Nanobody variants against the flagellar protein FliT

The target, FliT from Gammaproteobacteria: MTFTADGWAQRIKLLRLMSVEMLELAQAGGWDQVTEWEAKRRRLLEELFQQTPPAELAPALEEAARAALASDARLLELACEERDRLGDYLKSFGQGRRVRHAYQTF

The starting nanobody (VHH): QVQLQESGGGLVQAGGSLRLSCAASGHISLIENMGWFRQAPGKEREFVGAINVRGGSTSYADSVKDRFTISRDNAKNTVYLEMNNLKPEDTAVYYCAAELVDLGNVLNEDYFGYWGQGTQVTVSS

Structure prediction before any mutation:
């Protein structure tokens, strides 16, 4: 599919907005929505990188792609923090604390 | 974050009319378009129509053009789908959806980030 210059600009804007909103969703605990949005953003990235953007928009596309990668790295950090917090919560029950410590692997 | 809630679905006879509502709440300033999709049994979900929340311009799928009307109540952050002259092929789950950018009539549901849970519309003969 060939986009107009405006169609390119709007899709690049969407890519950036999705990356920002996914972080806000993750911070609010909406991980099911994050997963859905990640799949959509991935498909948008594939669509945009199958074609040559207008020359004046190539830097913006590269920056938006780079921001998406940075967002993914931050999302992973947030997911790991949530996993660790749940593990600490379970340890506070007193059950399995010593057993889990003995058996956990990373 | 935006929550969308549909209402107004139900059973209606062919030739009849029905109005669906979609109330938006949360960070609604993020939304540029609101619209409707539908999914009939055994079919892929399809675009029905959308409205730009600022200017009020509308777009519709050819299959519903002239029978369906989308309108917006700015005070209630609510979009309506007025369905007239309903036909059995209009039977579907209708979903409200919201788009962060206005991409016009070339609509891919991947561009819609927020979705309601859907409301059933059944048109009997």
């Amino acid at each position: 599919m060939t986009f107009t210059a405006d169609g390119w600009a709007q899709r690049i804007k969407l890519l950036r907005l999705m990356s920002v909103e996914m972080l806000e969703l993750a911070q609010a605990g909406g991980w099911d929505q994050v997963t859905e949005w990640e799949a959509k953003r991935r498909r948008l990235l594939e669509e945009l990188f199958q074609q040559t953007p207008p020359a004046e928009l190539a830097p913006a596309l590269e920056e938006a792609a780079r921001a998406a990668l940075a967002s993914d790295a931050r999302l992973l950090e947030l997911a790991c923090e949530e996993r660790d917090r749940l593990g600490d919560y379970l340890k506070s029950f007193g059950q399995g604390r010593r057993v889990r410590h003995a058996y956990q692997t990373f | 974050q935006v929550q969308l809630q549909e209402s107004g679905g139900g059973l209606v006879q062919a030739g009849g009319s029905l109005r669906l509502s979609c109330a938006a709440s949360g960070h609604i300033s993020l939304i540029e378009n609101m619209g409707w999709f539908r999914q009939a049994p055994g079919k892929e979900r399809e675009f029905v129509g959308a409205i730009n929340v600022r200017g009020g311009s509308t777009s519709y799928a050819d299959s519903v053009k002239d029978r369906f009307t989308i309108s917006r109540d700015n005070a209630k952050n609510t979009v309506y789908l007025e369905m007239n002259n309903l036909k059995p092929e209009d039977t579907a789950v209708y979903y409200c959806a919201a788009e962060l950018v206005d991409l016009g009539n070339v609509l891919n549901e991947d561009y819609f980030g927020y979705w309601g849970q859907g409301t059933q519309v059944t048109v009997s003969s």

The site on FliT is mostly helical, taking in residues from Gln10 to Ala28 and from Trp37 to Glu47, plus Phe3 in a loop. Residues are numbered sequentially along each chain, not by an antibody scheme. All structures and shifts in binding here come from prediction, not measurement. Each design alters the incumbent, the best nanobody so far.

1. What happens on changing glycine 113 to lysine in CDR3? Computed binding goes down sharply, and glycine stays. The backbone of Gly113 hydrogen-bonds to FliT's Trp37, whereas the lysine design cannot be placed reliably. A backbone this close to the target may leave little room for a side chain.

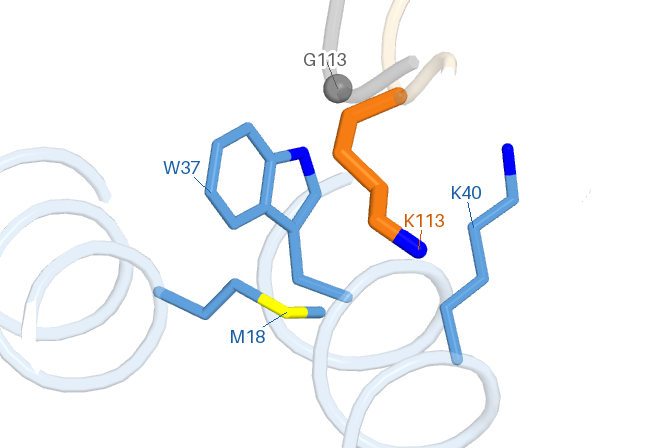
Glycine 113 to lysine, with the old residue gray, the new one orange, and FliT's Met18, Trp37 and Lys40 blue. These views use one predicted model apiece and draw its polar contacts as dashes; some don't hold up in repeat predictions, and the text doesn't count them.

2. How does tyrosine 111 to arginine, also in CDR3, fare? The calculation strongly disfavors it. Tyr111 hydrogen-bonds to the target's Arg11 and Glu47 and rests against Leu14. No dependable pose emerges with arginine, which could in principle pair with Glu47 but removes the ring and would bring positive charge near Arg11.

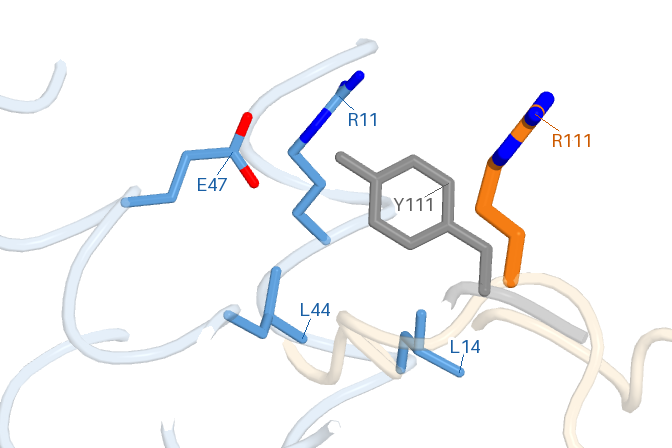
Tyrosine 111 to arginine, laid onto the incumbent's pose, with FliT's Arg11, Leu14, Leu44 and Glu47.

3. What does valine 106 to isoleucine do in the same loop? This design is expected to be a far weaker binder. Val106 has no lasting contact with FliT, yet one extra carbon leaves the binding geometry uncertain. The contacts do not explain this, though the loop's own shape may be sensitive here.

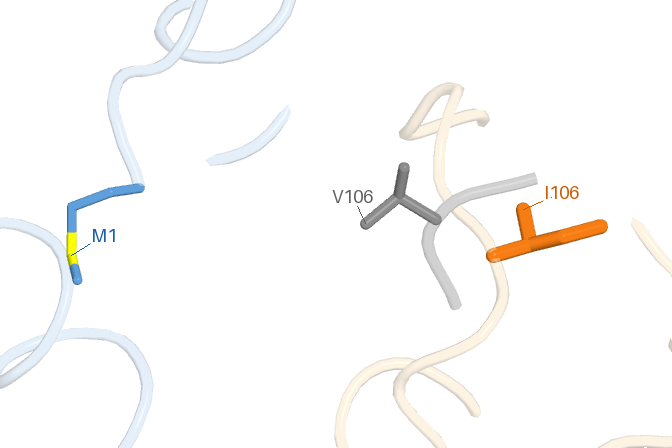
Valine 106 to isoleucine, with FliT's Met1.

4. What about glycine 113 to aspartate? It is predicted to destabilize the complex greatly. Glycine's backbone bond to the target's Trp37 gives way to an unresolved arrangement. Since both charges do badly, the likelier cause is bulk, or the loss of a backbone shape that glycine adopts easily.

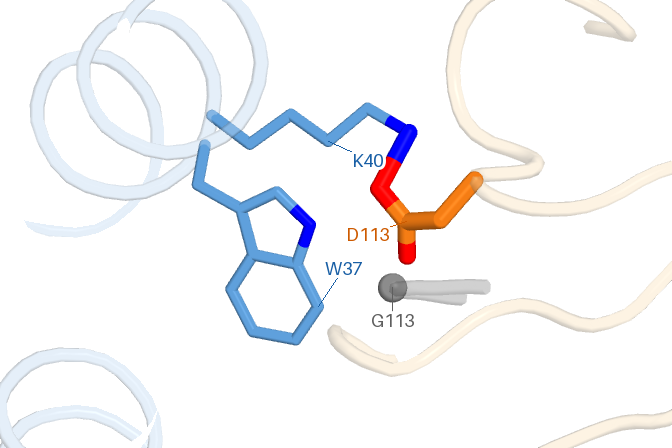
Glycine 113 to aspartate, with FliT's Trp37 and Lys40.

5. How does CDR3 respond to changing valine 101 to histidine? Computed binding falls steeply. Val101 lies against the target's Lys13 and Leu14, while the histidine design has no trustworthy placement. A small nonpolar side chain probably suits leucine and the hydrocarbon stem of lysine better than a larger, polar ring does.

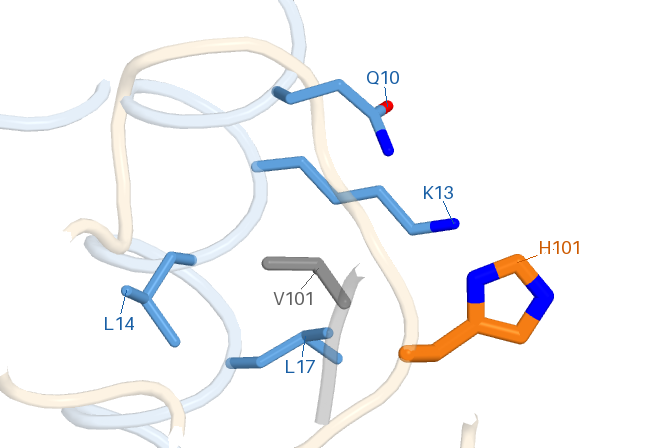
Valine 101 to histidine, laid onto the incumbent's pose, with FliT's Gln10, Lys13, Leu14 and Leu17.

6. What follows from tyrosine 114 to glutamine, at the end of CDR3? The change is computed to be highly unfavorable. Tyr114 hydrogen-bonds to FliT's Glu21 and presses against both Glu21 and Trp37. The glutamine design yields no reliable structure of the complex, suggesting that an amide cannot replace the broad aromatic surface.

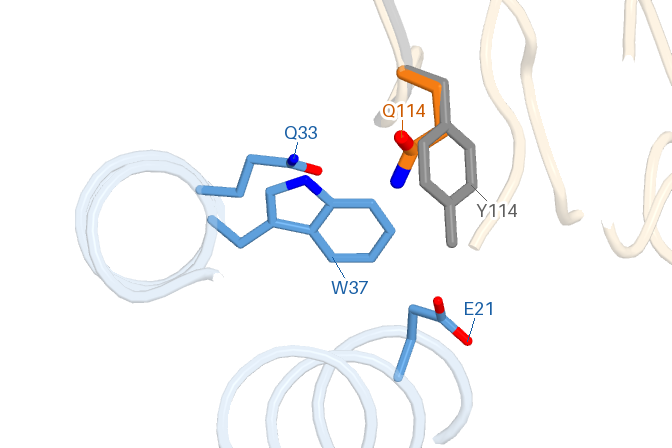
Tyrosine 114 to glutamine, laid onto the incumbent's pose, with FliT's Glu21, Gln33 and Trp37.

7. In CDR1, what is the effect of glutamate 32 to asparagine? Computed binding is about the same, so the starting design remains the incumbent. Glu32 forms a salt bridge with the target's Lys13, and Asn32 has no steady partner. The bridge apparently adds little, as is common when water competes for both charges.

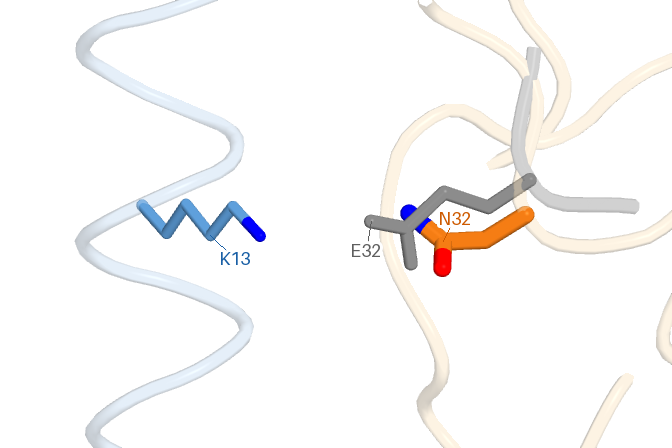
Glutamate 32 to asparagine, with FliT's Lys13.

8. How does valine 53 to tryptophan fare in CDR2? It is favored by the calculation, and this design becomes the incumbent. Neither residue touches FliT consistently, and the nanobody's Leu100 loses its contact with the target's Leu17. The contacts therefore do not explain the gain, which may be indirect.

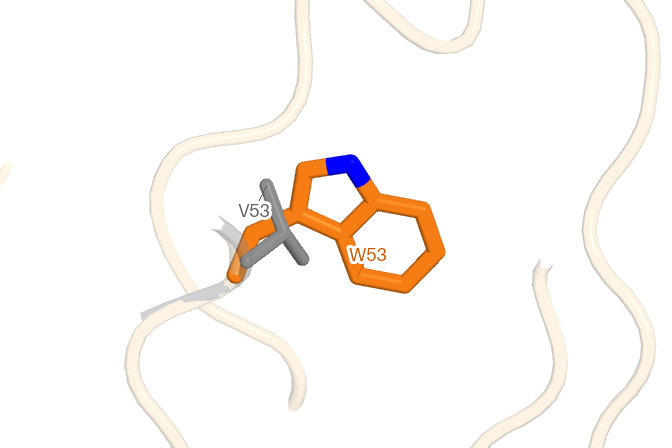
Valine 53 to tryptophan, with no FliT residue near enough to draw.

9. With Trp53 in place, what does leucine 30 to arginine do in CDR1? Predicted binding hardly moves, and leucine stays. Leu30 only grazes FliT's Glu21, whereas Arg30 lies against it and forms salt bridges with Glu21 and Glu24. The nanobody's Leu100 also reaches Glu21, but its Gln1 loses a backbone hydrogen bond to that residue and its Val101 leaves the target's Gln10. Gains and losses may cancel.

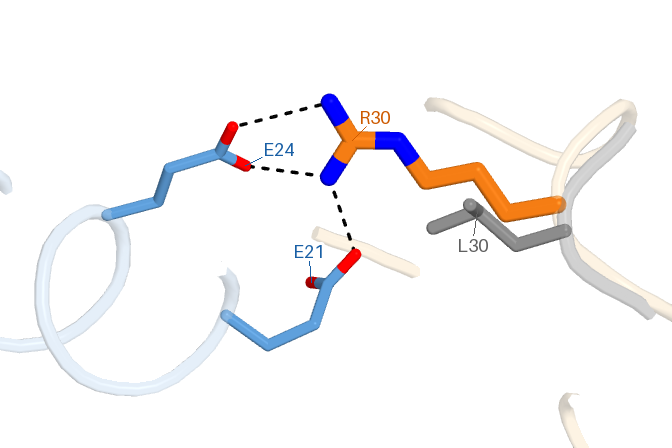
Leucine 30 to arginine, with FliT's Glu21 and Glu24.

10. What comes of aspartate 110 to tyrosine in CDR3? The design is expected to be a much weaker binder. Asp110 rests on the target's Lys40 and forms a salt bridge with Arg43. Tyr110 touches both and hydrogen-bonds to the backbone of FliT's Ala39, but carries no charge. The nanobody's Tyr111 also loses its bond to the target's Arg11, and Val101 its contact with Gln10. These losses, with the salt bridge, probably outweigh the new contacts.

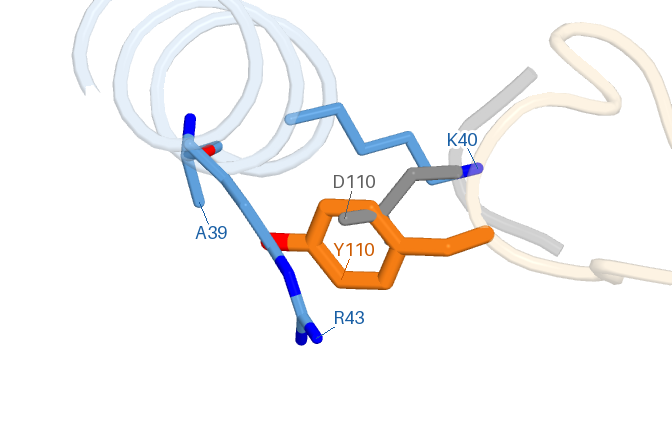
Aspartate 110 to tyrosine, with FliT's Ala39, Lys40 and Arg43.

11. What about methionine 34 to isoleucine in CDR1? Computed binding goes up, and Ile34 joins Trp53 in the incumbent. Neither side chain makes a persistent contact with FliT, so the interface offers no explanation. The stiffer, branched isoleucine might support the binding loops from within the nanobody.

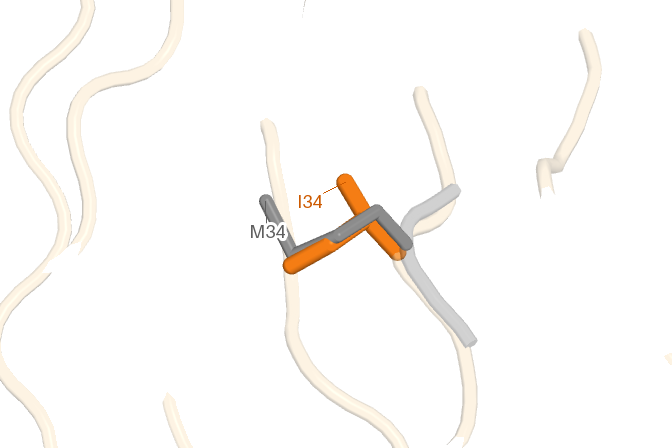
Methionine 34 to isoleucine, with no FliT residue close enough to show.

12. How does leucine 103 to threonine play out in CDR3? It is predicted to stabilize the complex and is carried forward. Leu103 leans on the target's Gln10 and Arg11. Thr103 gives up Gln10 but keeps the Arg11 contact and adds a backbone hydrogen bond to it, while the nanobody's Tyr111 now packs against Arg11 too. The smaller side chain may let the loop settle closer around this arginine.

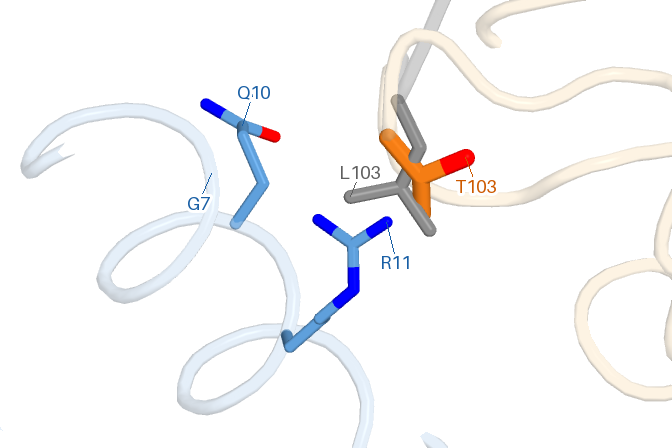
Leucine 103 to threonine, with FliT's Gly7, Gln10 and Arg11.

13. With Thr103 nearby, what does valine 101 to histidine do? The calculation disfavors it heavily, as before. Val101 here sits against FliT's Gln10, Lys13 and Leu14, and histidine again leaves the pose in doubt. The same result in both backgrounds suggests a local preference for a compact nonpolar residue.

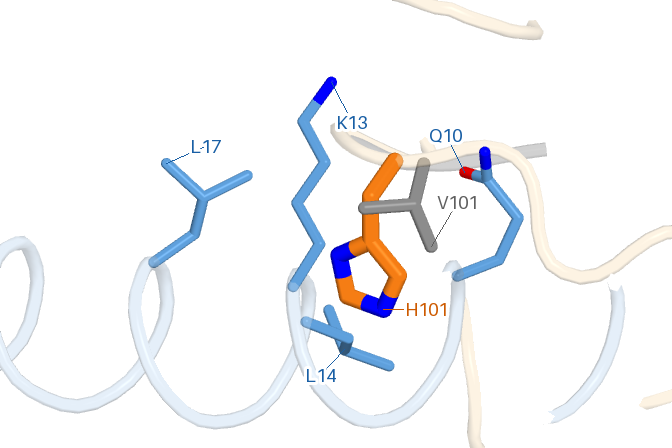
Valine 101 to histidine, overlaid on the incumbent's pose, with FliT's Gln10, Lys13, Leu14 and Leu17.

14. What is the effect of tyrosine 111 to asparagine? Computed binding drops a long way. The incumbent's tyrosine hydrogen-bonds to the target's Arg11 and Glu47 and packs against Arg11 and Leu14, while the asparagine design cannot be positioned with confidence. Taken with the arginine result, this implies that polar groups alone cannot replace the ring and its well-placed hydroxyl.

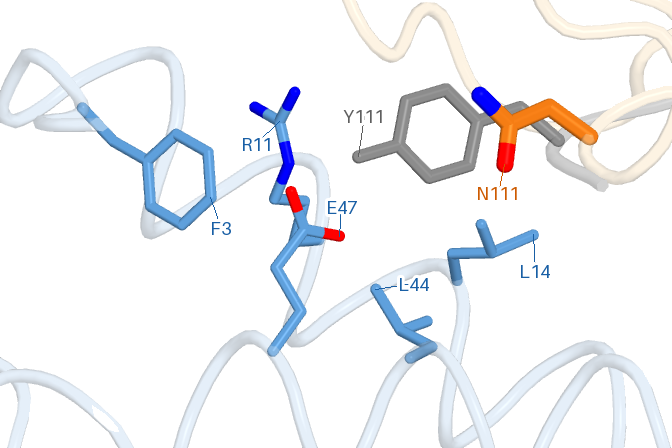
Tyrosine 111 to asparagine, with FliT's Phe3, Arg11, Leu14, Leu44 and Glu47.

15. How does leucine 30 to arginine fare alongside Ile34 and Thr103? It is again computed to be roughly neutral and is not kept. Salt bridges to FliT's Glu21 and Glu24 replace leucine's glancing contact, and the nanobody's Leu100 regains the target's Leu17. However, its Gln1 and Asp102 lose their backbone hydrogen bonds to FliT's Glu21 and Gln10, respectively, which looks like another even trade.

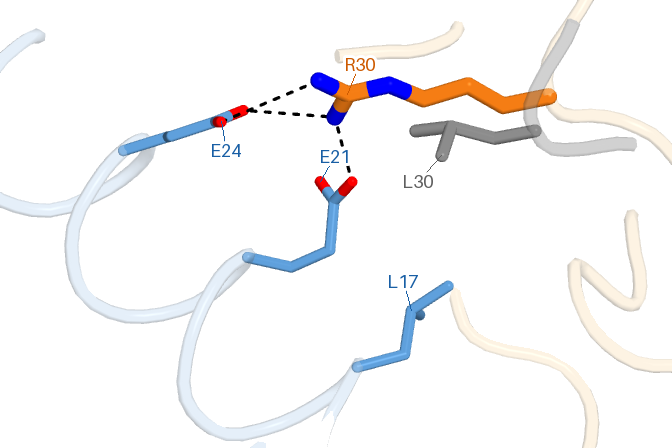
Leucine 30 to arginine, with FliT's Leu17, Glu21 and Glu24.

16. What happens with glycine 113 to tyrosine? It is predicted to destabilize the complex severely. Where glycine's backbone bonds to the target's Trp37, tyrosine gives no convincing pose. Positive, negative and aromatic replacements all do poorly, pointing to a need for glycine's small size or flexibility.

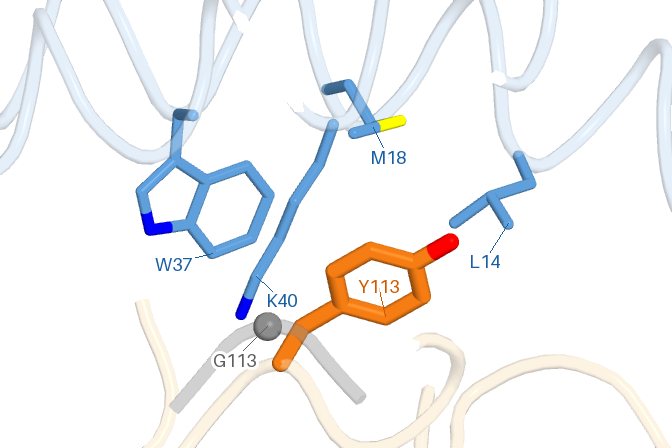
Glycine 113 to tyrosine, with FliT's Leu14, Met18, Trp37 and Lys40.

17. What does tyrosine 114 to phenylalanine do? The design is expected to be a weaker binder, so tyrosine stays. Phe114 still lies against FliT's Glu21 and Trp37 but lacks the hydroxyl that bonds to Glu21. The setback is milder than with glutamine, suggesting that ring and hydroxyl both contribute.

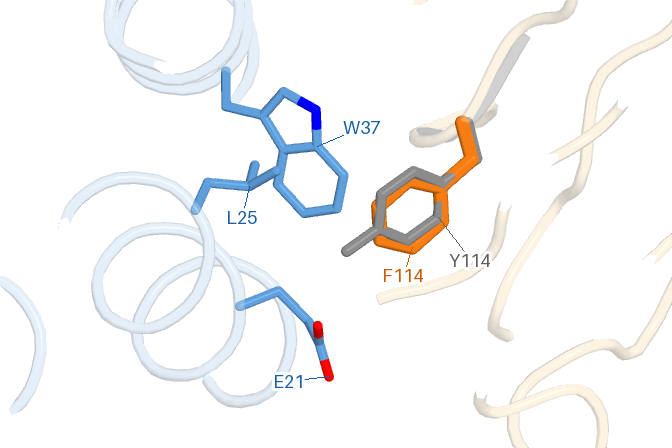
Tyrosine 114 to phenylalanine, with FliT's Glu21, Leu25 and Trp37.

The best design overall combines valine 53 to tryptophan, methionine 34 to isoleucine and leucine 103 to threonine. It is expected to be a far stronger binder than the start, and its interface is predicted with confidence.

Its sequence: QVQLQESGGGLVQAGGSLRLSCAASGHISLIENIGWFRQAPGKEREFVGAINWRGGSTSYADSVKDRFTISRDNAKNTVYLEMNNLKPEDTAVYYCAAELVDTGNVLNEDYFGYWGQGTQVTVSS

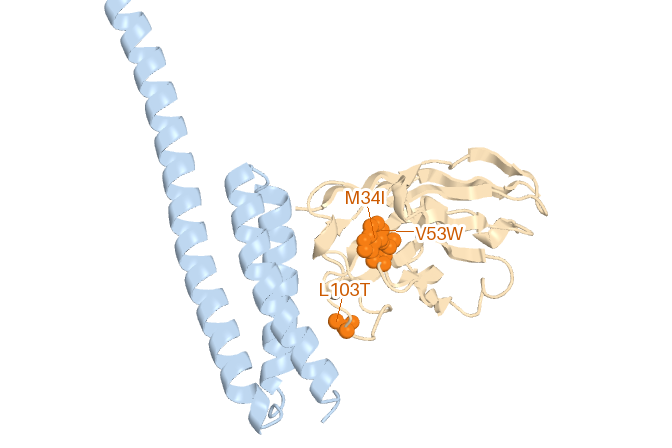
The whole final complex, with FliT pale blue, the nanobody pale orange, and side chains that differ from the start as orange spheres.

The predictions favor a binder that engages FliT mainly through CDR3. They prefer tyrosine at 111, against the target's Arg11, Leu14 and Glu47, and at 114, against its Glu21 and Trp37. They also prefer glycine at 113, acidic aspartate at 110 facing FliT's Arg43, compact valine at 101, and threonine over leucine at 103. Backbone hydrogen bonds from the nanobody's Gln1, Asp102, Thr103, Phe112 and Gly113 complete the modelled interface. Trp53 and Ile34 are favored too, without steady contact with the target.

The changes to avoid, by the same predictions, are adding a side chain at 113, replacing either tyrosine, and introducing histidine at 101, tyrosine at 110 or even isoleucine at 106. Salt bridges from CDR1, whether added at 30 or removed at 32, make little difference to computed binding.